The target is the molecular chaperone Tir from Sutterella sp.

Target sequence: MQAEELVKRFCEREGIPFEVNASGSFSLDCDGLTVNIRSHDEGRRLSFAGEVSHGAPGEDCEPLYRAMFEAQHLYAGTFGAVFSINPDTGVLTLFRMIECEGLELEGFFDQLGNFVTVLELWTRVVARYDPQKAPQAGEPEQPFPPFAGAIRV

Starting binder sequence: EKLRFEIDDNFELQFVFPTDDGPTIVTLDLDDPDRYSVSVEKDGEEKEYPSYEEAIDVLVDALIEYIRSRR

The predicted pose of the binder on its target:
């Protein structure tokens, strides 16, 4: 099914108007997360894009970027998406390109759900990461629930 | 050893945290978005946390502590 038809059928099923913005994207709100969907190659491909940060991250964020690179290595931790830096704004972005051939509406829902999960995870990681906070024992919040305290990082 | 990420055929996202005592494996089960869960495995022992918000928050906190430990 072509990209435009997938998005139109998604909108019909979800009860949302199909409206493409001035930049040529369909913008979807997923529980406060914005996913931009765009058609490519005359509808043969579609892309998901979402912002992972609210602005350019500050200084001393190399450990954060390293972990993001680790997560996307061979697509193993991102369901096929990649992280990038918007060169104009410094904003961190998650991006996925999808072939539409043989893709039906149920498959579109699955791929969108996977993308949104990764986007939510890393949006929260970026928002909570403070590069000025030192690594040390005795953090008020443990990395895992108390009865999972055998887990170490 | 470094943090590893894996997605298996059952729509599980795994985080393998290296430790001196062997790996700790945290699995986010994404099969049903209304019932996302986290399981934590160490030395063959496993505990499950059956809530989407709890699952995401557990993973977020673990990732942040991992990132901080690598400074």
């Amino acid at each position: 099914m072509q990209a435009e038809e997938l998005v139109k059928r998604f909108c019909e099923r979800e009860g949302i108007p199909f409206e493409v913005n001035a930049s040529g994207s369909f913008s979807l709100d997923c529980d406060g997360l914005t996913v931009n969907i765009r058609s490519h190659d005359e509808g043969r491909r579609l892309s998901f894009a979402g912002e992972v940060s609210h602005g350019a991250p500050g200084e001393d964020c190399e450990p954060l970027y390293r972990a993001m690179f680790e997560a996307q290595h061979l697509y193993a931790g991102t369901f096929g998406a990649v992280f990038s830096i918007n060169p104009d704004t410094g904003v961190l972005t998650l991006f996925r390109m999808i072939e539409c051939e043989g893709l039906e509406l149920e498959g579109f829902f699955d791929q969108l759900g996977n993308f949104v999960t990764v986007l939510e995870l890393w949006t929260r990681v970026v928002a909570r990461y403070d590069p000025q906070k030192a690594p040390q024992a005795g953090e008020p919040e443990q990395p895992f629930p108390p009865f999972a305290g055998a887990i170490r990082v | 050893e470094k943090l590893r990420f894996e997605i298996d055929d059952n729509f599980e996202l795994q985080f393998v945290f290296p430790t001196d005592d062997g790996p700790t494996i945290v699995t986010l089960d994404l099969d049903d978005p209304d019932r996302y869960s986290v399981s934590v495995e160490k030395d063959g022992e496993e505990k499950e946390y059956p809530s989407y918000e709890e699952a995401i928050d557990v993973l977020v906190d673990a990732l942040i502590e991992y990132i901080r430990s690598r400074r």

All structures and binding changes here are computed from predicted interfaces, not measured.

## Design 1

The binder substitutions are Leu13Met + Ile64Ala + Glu65Ala. Strand residue Leu13 touches target Gly77, while on the helix Ile64 contacts target Val125 and Arg128, and Glu65 meets target Pro143.

Predicted affinity is higher, and this becomes the working design. Met13 reaches target Phe79 as well as Gly77, Ala64 keeps only Arg128, and Ala65 has no steady partner. Flexible methionine may fit the target loop better, or the smaller helix residues may ease crowding.

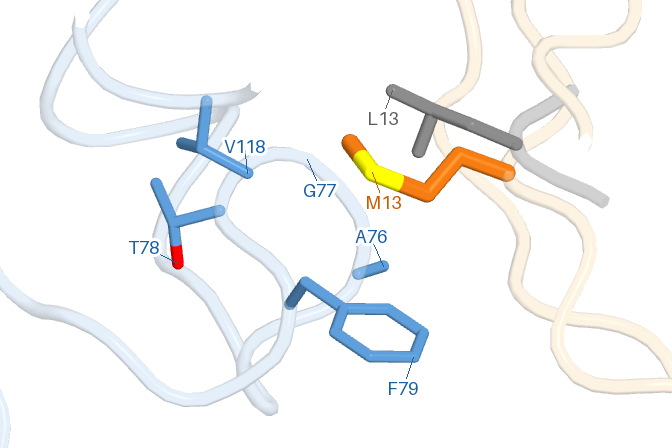
Leu13Met near target Gly77 and Phe79, with the old side chain gray, the new one orange and target residues blue. These views use one predicted model apiece and draw its polar contacts as dashes; the description keeps to bonds found in a majority of the models.

## Design 2

Next comes Phe15Thr + Val26Thr + Arg68Phe. Strand residues Phe15 and Val26 rest against target Leu121 and Phe144, respectively. Helix residue Arg68 hydrogen-bonds to the backbone of target Arg128 and contacts Tyr129 and Lys133.

The result is a large predicted loss, with a shifted pose. Neither threonine holds a target contact, and Phe68 meets target Tyr129 and Pro135 without the hydrogen bond. Making hydrophobic strand positions polar and losing that bond could both contribute.

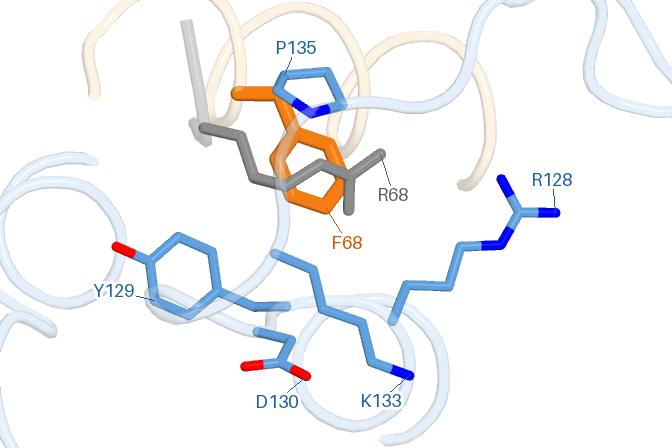
Arg68Phe with target Arg128, Tyr129, Lys133 and Pro135.

## Design 3

In Ile7Leu + Phe11Lys + Val60Ala, strand residue Ile7 starts against target Ala76 and Phe79, and Phe11 also touches Phe79. Val60, on the helix, contacts target Arg124, Val125 and Arg128.

This is a better predicted binder, so all three substitutions carry forward. Leu7 adds target Tyr75, Lys11 only grazes Phe79, and Ala60 keeps valine's partners. Binder Ile56 now reaches target Arg124, so alanine may let the helices settle together, though leucine's reach could matter as much.

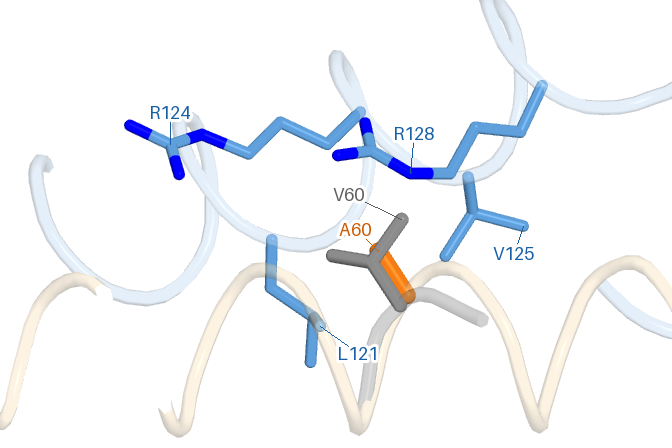
Val60Ala with target Leu121, Arg124, Val125 and Arg128.

## Design 4

This design tries Leu7Val + Asn10Ile + Tyr49Ile. Leu7 contacts target Tyr75, Ala76 and Phe79, loop residue Asn10 brushes Phe79, and strand residue Tyr49 lies against target Phe144 and Phe147.

The modelled interaction gets weaker and the pose moves. Val7 retains only target Ala76, Ile10 makes glancing contacts, and Ile49 has no steady partner. The shorter side chains at 7 and 49 probably leave the target's aromatic rings less well covered.

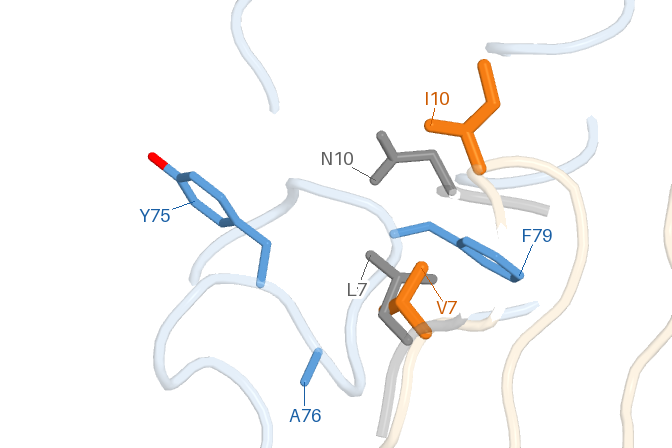
Leu7Val + Asn10Ile near target Tyr75, Ala76 and Phe79.

## Design 5

Lys42Arg + Lys47Gly changes two strand residues. Lys42 has no steady target contact, whereas Lys47 leans on target Phe147.

Predicted affinity is lower. Arg42 skims target Phe144 and Pro146, Gly47 hardly reaches Phe147, and binder Val40 loses Phe144. Lysine's hydrocarbon stem can cover an aromatic ring, so removing it may be costly, and glycine also tends to destabilize strands.

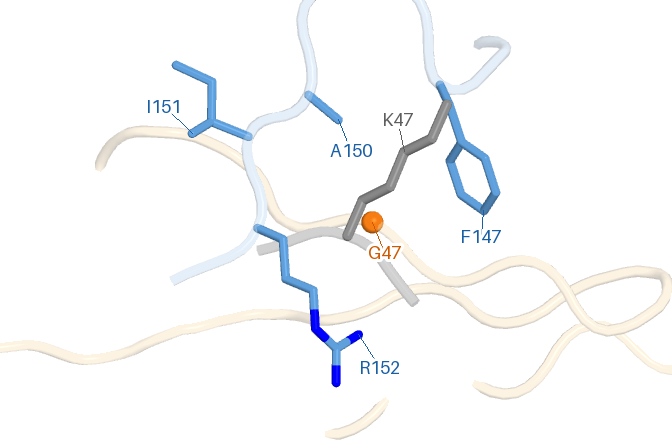
Lys47Gly with target Phe147, Ala150, Ile151 and Arg152.

## Design 6

The substitutions are Tyr36Val + Glu48Asp. Loop residue Tyr36 hydrogen-bonds to target Gly113 and Asn114, while strand residue Glu48 lightly touches target Ala150, Ile151 and Val153.

A predicted gain makes this the working design. Val36 sits against target Thr117, Asp48 has no steady contact, and binder Pro33 picks up target Gly113. A compact side chain may let the loop nestle against the target helix, making up for the lost hydrogen bonds, although Asp48 could contribute.

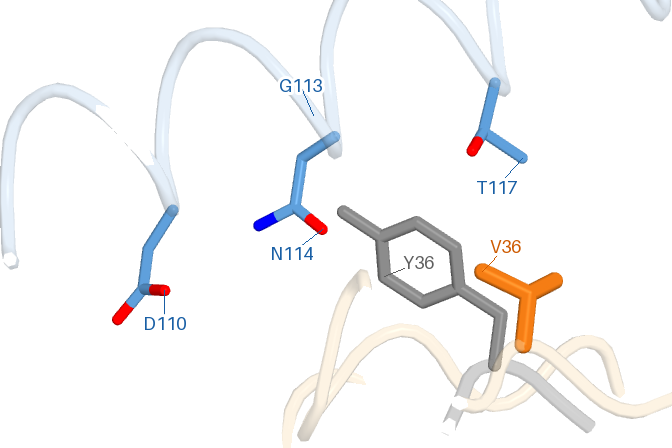
Tyr36Val with target Asp110, Gly113, Asn114 and Thr117.

## Design 7

Here the pair is Leu7Phe + Ser69Arg. Leu7 currently touches target Ala76 and Phe79, and helix residue Ser69 contacts target Pro140.

This is a much poorer predicted binder. Phe7 gains no partners, Arg69 gives up Pro140 and only brushes target Val153, and binder Ile56 loses target Leu121. Either larger side chain might disturb the fit, but the contacts don't explain the size of the drop.

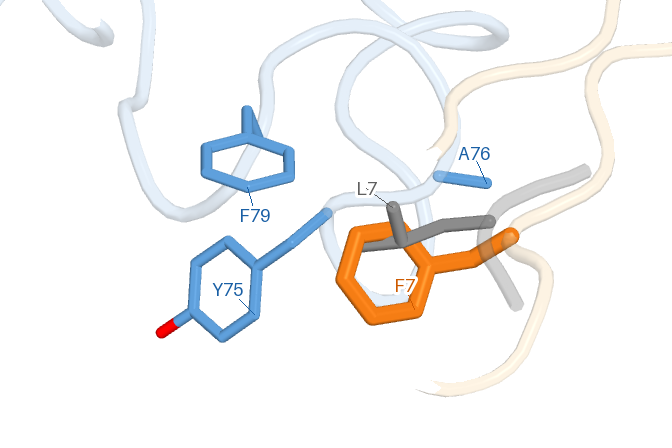
Leu7Phe with target Tyr75, Ala76 and Phe79.

## Design 8

Asp57Lys reverses the charge of a helix residue that forms salt bridges with target Arg124 and Arg128.

Predicted affinity is essentially unchanged, and Asp57 stays. Lys57 hardly touches target Arg124, and binder Glu53 also loses its bridge to that arginine. These salt bridges seem to add little overall, perhaps because pairing charges barely repays the cost of removing their water.

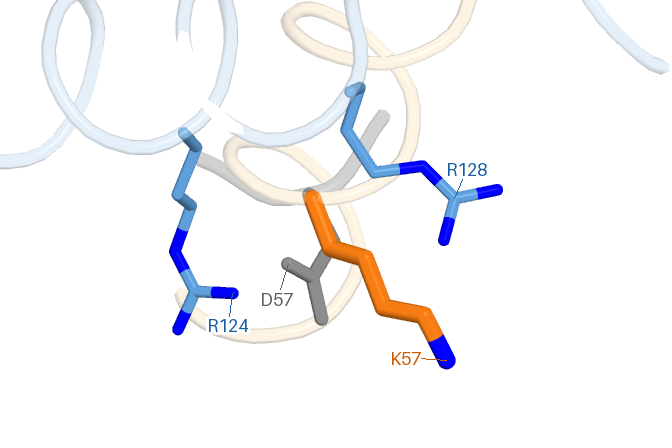
Asp57Lys with target Arg124 and Arg128.

## Design 9

Met13Phe + Arg68Met alters a strand and the helix. Met13 contacts target Gly77 and Phe79, while Arg68 hydrogen-bonds to the backbone of target Arg128 and lies against Lys133.

The modelled interaction gets far weaker. Phe13 trades target Phe79 for Ala76, and Met68 touches target Tyr129 and Asp130 without hydrogen bonding. As in design 2, a nonpolar residue at 68 accompanies a large predicted loss, but the rigid ring at 13 may also fit badly.

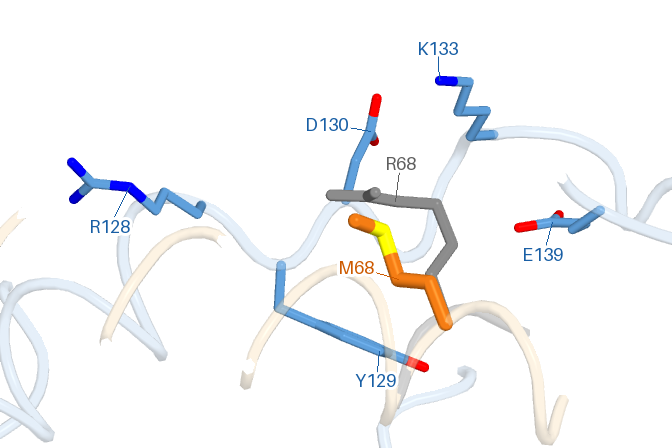
Arg68Met with target Arg128, Tyr129, Asp130 and Lys133.

## Design 10

With Pro33Lys + Tyr52Leu, the residues replaced are a loop proline touching target Asp110 and Gly113, and a helix tyrosine that contacts target Thr117 and hydrogen-bonds to Glu120.

There is a predicted loss. Lys33 only grazes target Asp110, forming no salt bridge, and Leu52 scarcely reaches Thr117. Both positions lose contact, and removing proline may also loosen the loop.

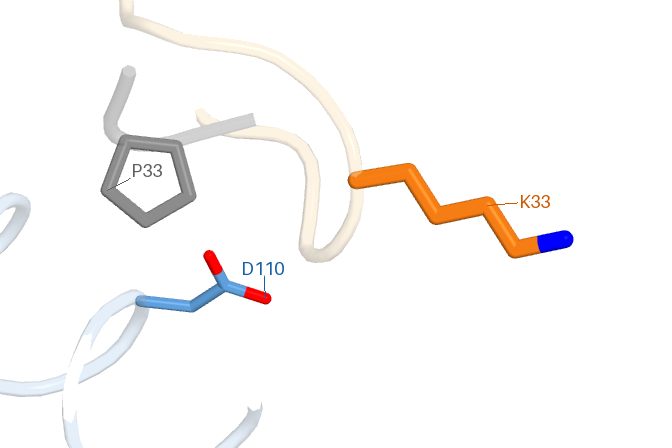
Pro33Lys near target Asp110, with the old binder superimposed on the new pose.

## Design 11

This one combines Lys2Arg + Tyr52Pro + Arg68Ser. Lys2 forms a salt bridge with target Glu70, Tyr52 contacts target Thr117 and Glu120, and Arg68 bonds to the backbone of target Arg128.

Predicted affinity stays about level, so the working design stands. Arg2 preserves the bridge, Pro52 has no steady contact, and Ser68 hydrogen-bonds to the backbone of target Asp130. Unless opposing effects cancel, position 68 seems to need a hydrogen-bond donor more than a charge. Tyr52 also looks dispensable, which points toward Pro33Lys as the trouble in design 10.

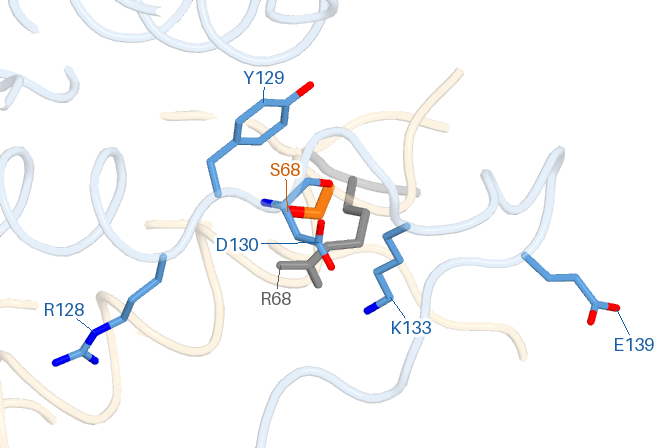
Arg68Ser with target Arg128, Tyr129, Asp130 and Lys133.

## Design 12

Asp57Asn returns to the helix aspartate that pairs with target Arg124 and Arg128.

Predicted affinity is higher, and Asn57 joins the working design. It hydrogen-bonds to both arginines. A neutral amide may keep these partners at a lower cost in shed water than aspartate pays. That would also fit Lys57, which drops the bonds and brings no predicted gain.

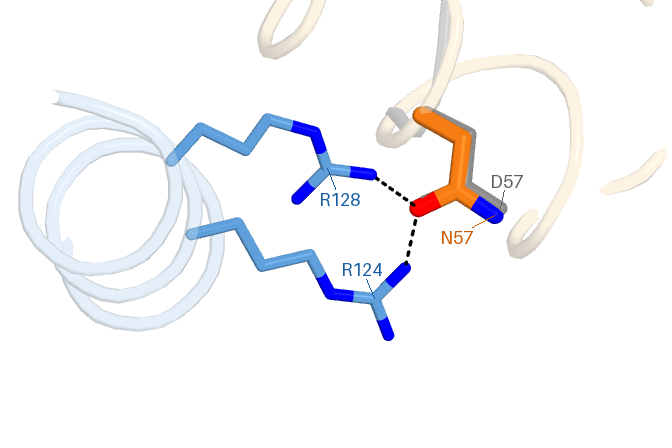
Asp57Asn with target Arg124 and Arg128.

## Design 13

In Lys2Leu + Lys11Glu, the first lysine bridges to target Glu70 and the second only brushes target Phe79.

The design is a poorer predicted binder. Leu2 has no steady partner, Glu11 rests on Phe79, and binder Met13 loses target Thr78. The missing salt bridge is a plausible cause, as is making the binder more negative against an acidic target.

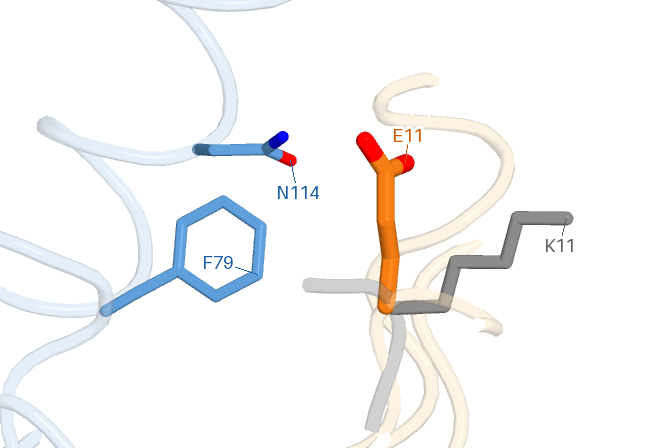
Lys11Glu with target Phe79 and Asn114.

## Design 14

Pro18Lys + Lys42Met affects two strands. Pro18 has no steady target contact, and Lys42 just grazes target Phe147.

Predicted affinity is much lower. Lys18 stays clear of the target, and Met42 settles on Phe147. Elsewhere, binder Lys2 loses its bridge to target Glu70, which now pairs with binder Arg70, and Pro33 loses target Asp110. The local contacts don't explain the drop, though replacing proline might reshape the sheet.

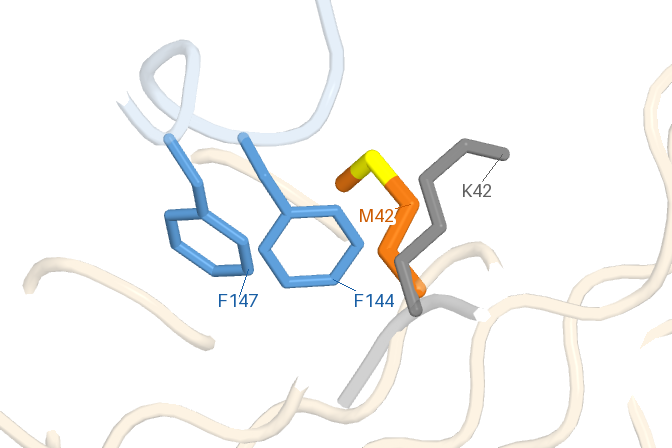
Lys42Met with target Phe144 and Phe147.

## Design 15

The next set is Glu6Asp + Val58Tyr + Ala64Phe. Strand residue Glu6 lightly touches target Ala76, while helix residues Val58 and Ala64 contact target Phe144 and Arg128, respectively.

A large predicted loss follows. Asp6 changes little, Phe64 adds target Tyr129 and Gln142, and Tyr58 moves to target Pro145. Binder Val26 and Val40 both lose target Phe144. The bulky rings may pry that target segment from its hydrophobic seat, outweighing the added contacts.

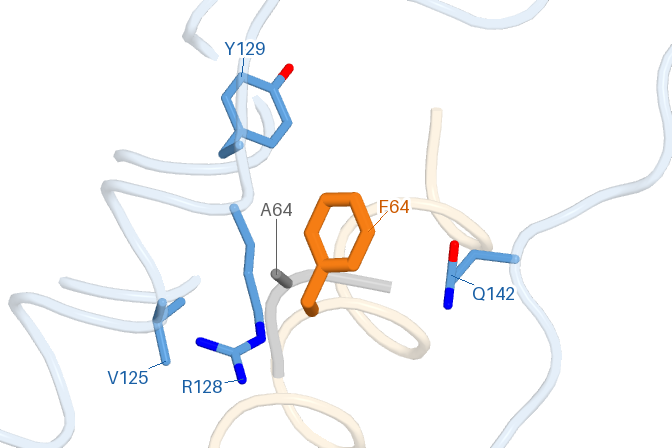
Ala64Phe with target Val125, Arg128, Tyr129 and Gln142.

## Design 16

Leu30Val shortens a loop residue that spans target Phe79 and Thr117.

The modelled interaction gets weaker. Val30 keeps only Phe79, while binder Pro33 loses target Asp110 and Gly113, and binder Val36 loses Thr117. With no other substitution involved, leucine's reach appears to help hold this whole loop against the target helix.

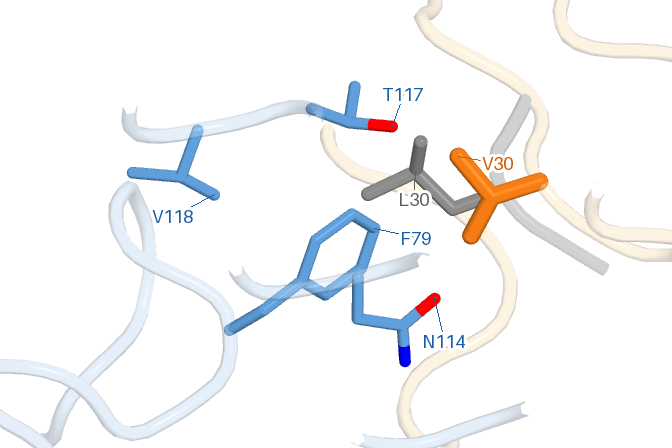
Leu30Val with target Phe79, Asn114, Thr117 and Val118.

## Design 17

Glu46Thr replaces a strand residue that only skims target Phe147 and Ala150.

There is no appreciable predicted change, and Glu46 is retained. Thr46 has no steady contact, the pose shifts, and binder Val26 and Val40 lose target Phe144. Position 46 looks peripheral, and those lost contacts alone probably cannot account for design 15.

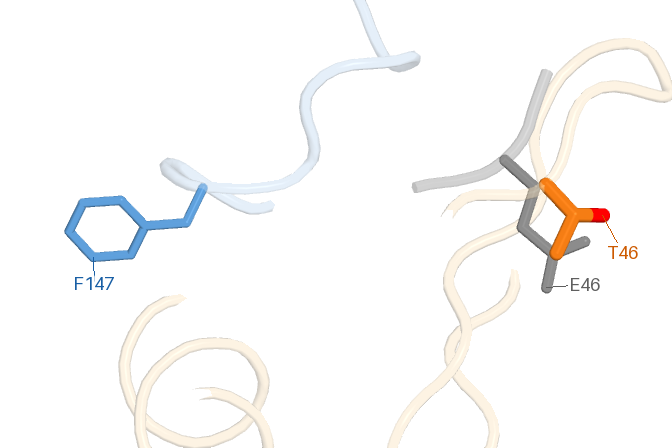
Glu46Thr near target Phe147.

## What the predictions favor

Design 12 is the best overall, with a confidently modelled interface and much higher predicted affinity than the start. It carries Ile7Leu + Phe11Lys + Leu13Met + Tyr36Val + Glu48Asp + Asp57Asn + Val60Ala + Ile64Ala + Glu65Ala.

Final binder sequence: EKLRFELDDNKEMQFVFPTDDGPTIVTLDLDDPDRVSVSVEKDGEEKDYPSYEEAINVLADALAAYIRSRR

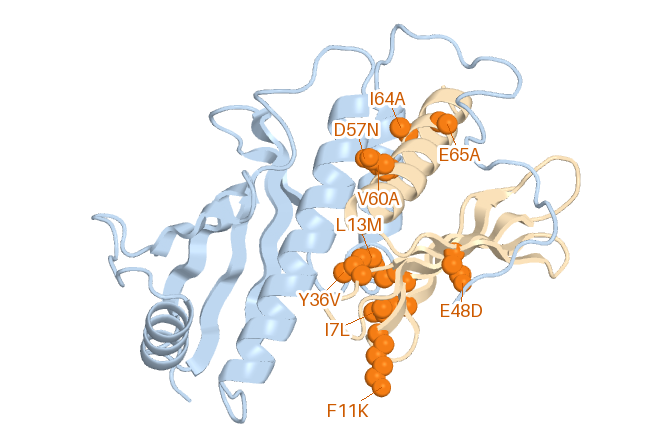
The final complex, with the target pale blue, the binder pale orange and side chains that differ from the start as orange spheres.

The predictions favor medium-sized hydrophobic side chains around the target loop from Ala76 to Phe79, supplied by binder Leu7, Met13 and Leu30. Binder Leu30, Pro33 and Val36 also cover the target helix from Asp110 to Thr117. Binder Val58 and the stem of Lys47 meet target Phe144 and Phe147, while Leu59, Leu63 and Ile67, never varied, provide further hydrophobic contact along the helix.

Facing target Arg124 and Arg128, the model prefers alanine at binder positions 60 and 64 and neutral asparagine at 57. It also appears to favor a hydrogen-bond donor at binder 68 and a positive side chain at 2, opposite target Glu70.

The changes to avoid are those accompanying predicted losses: aromatic bulk at binder 7, 13, 58 or 64, shortening Leu7 or Leu30, threonine at 15 and 26, glycine at 47, nonpolar residues at 68, and lysine in place of Pro18 or Pro33. Among the gains and losses, only Asp57Asn and Leu30Val come from single substitutions, so the other preferences are more tentative.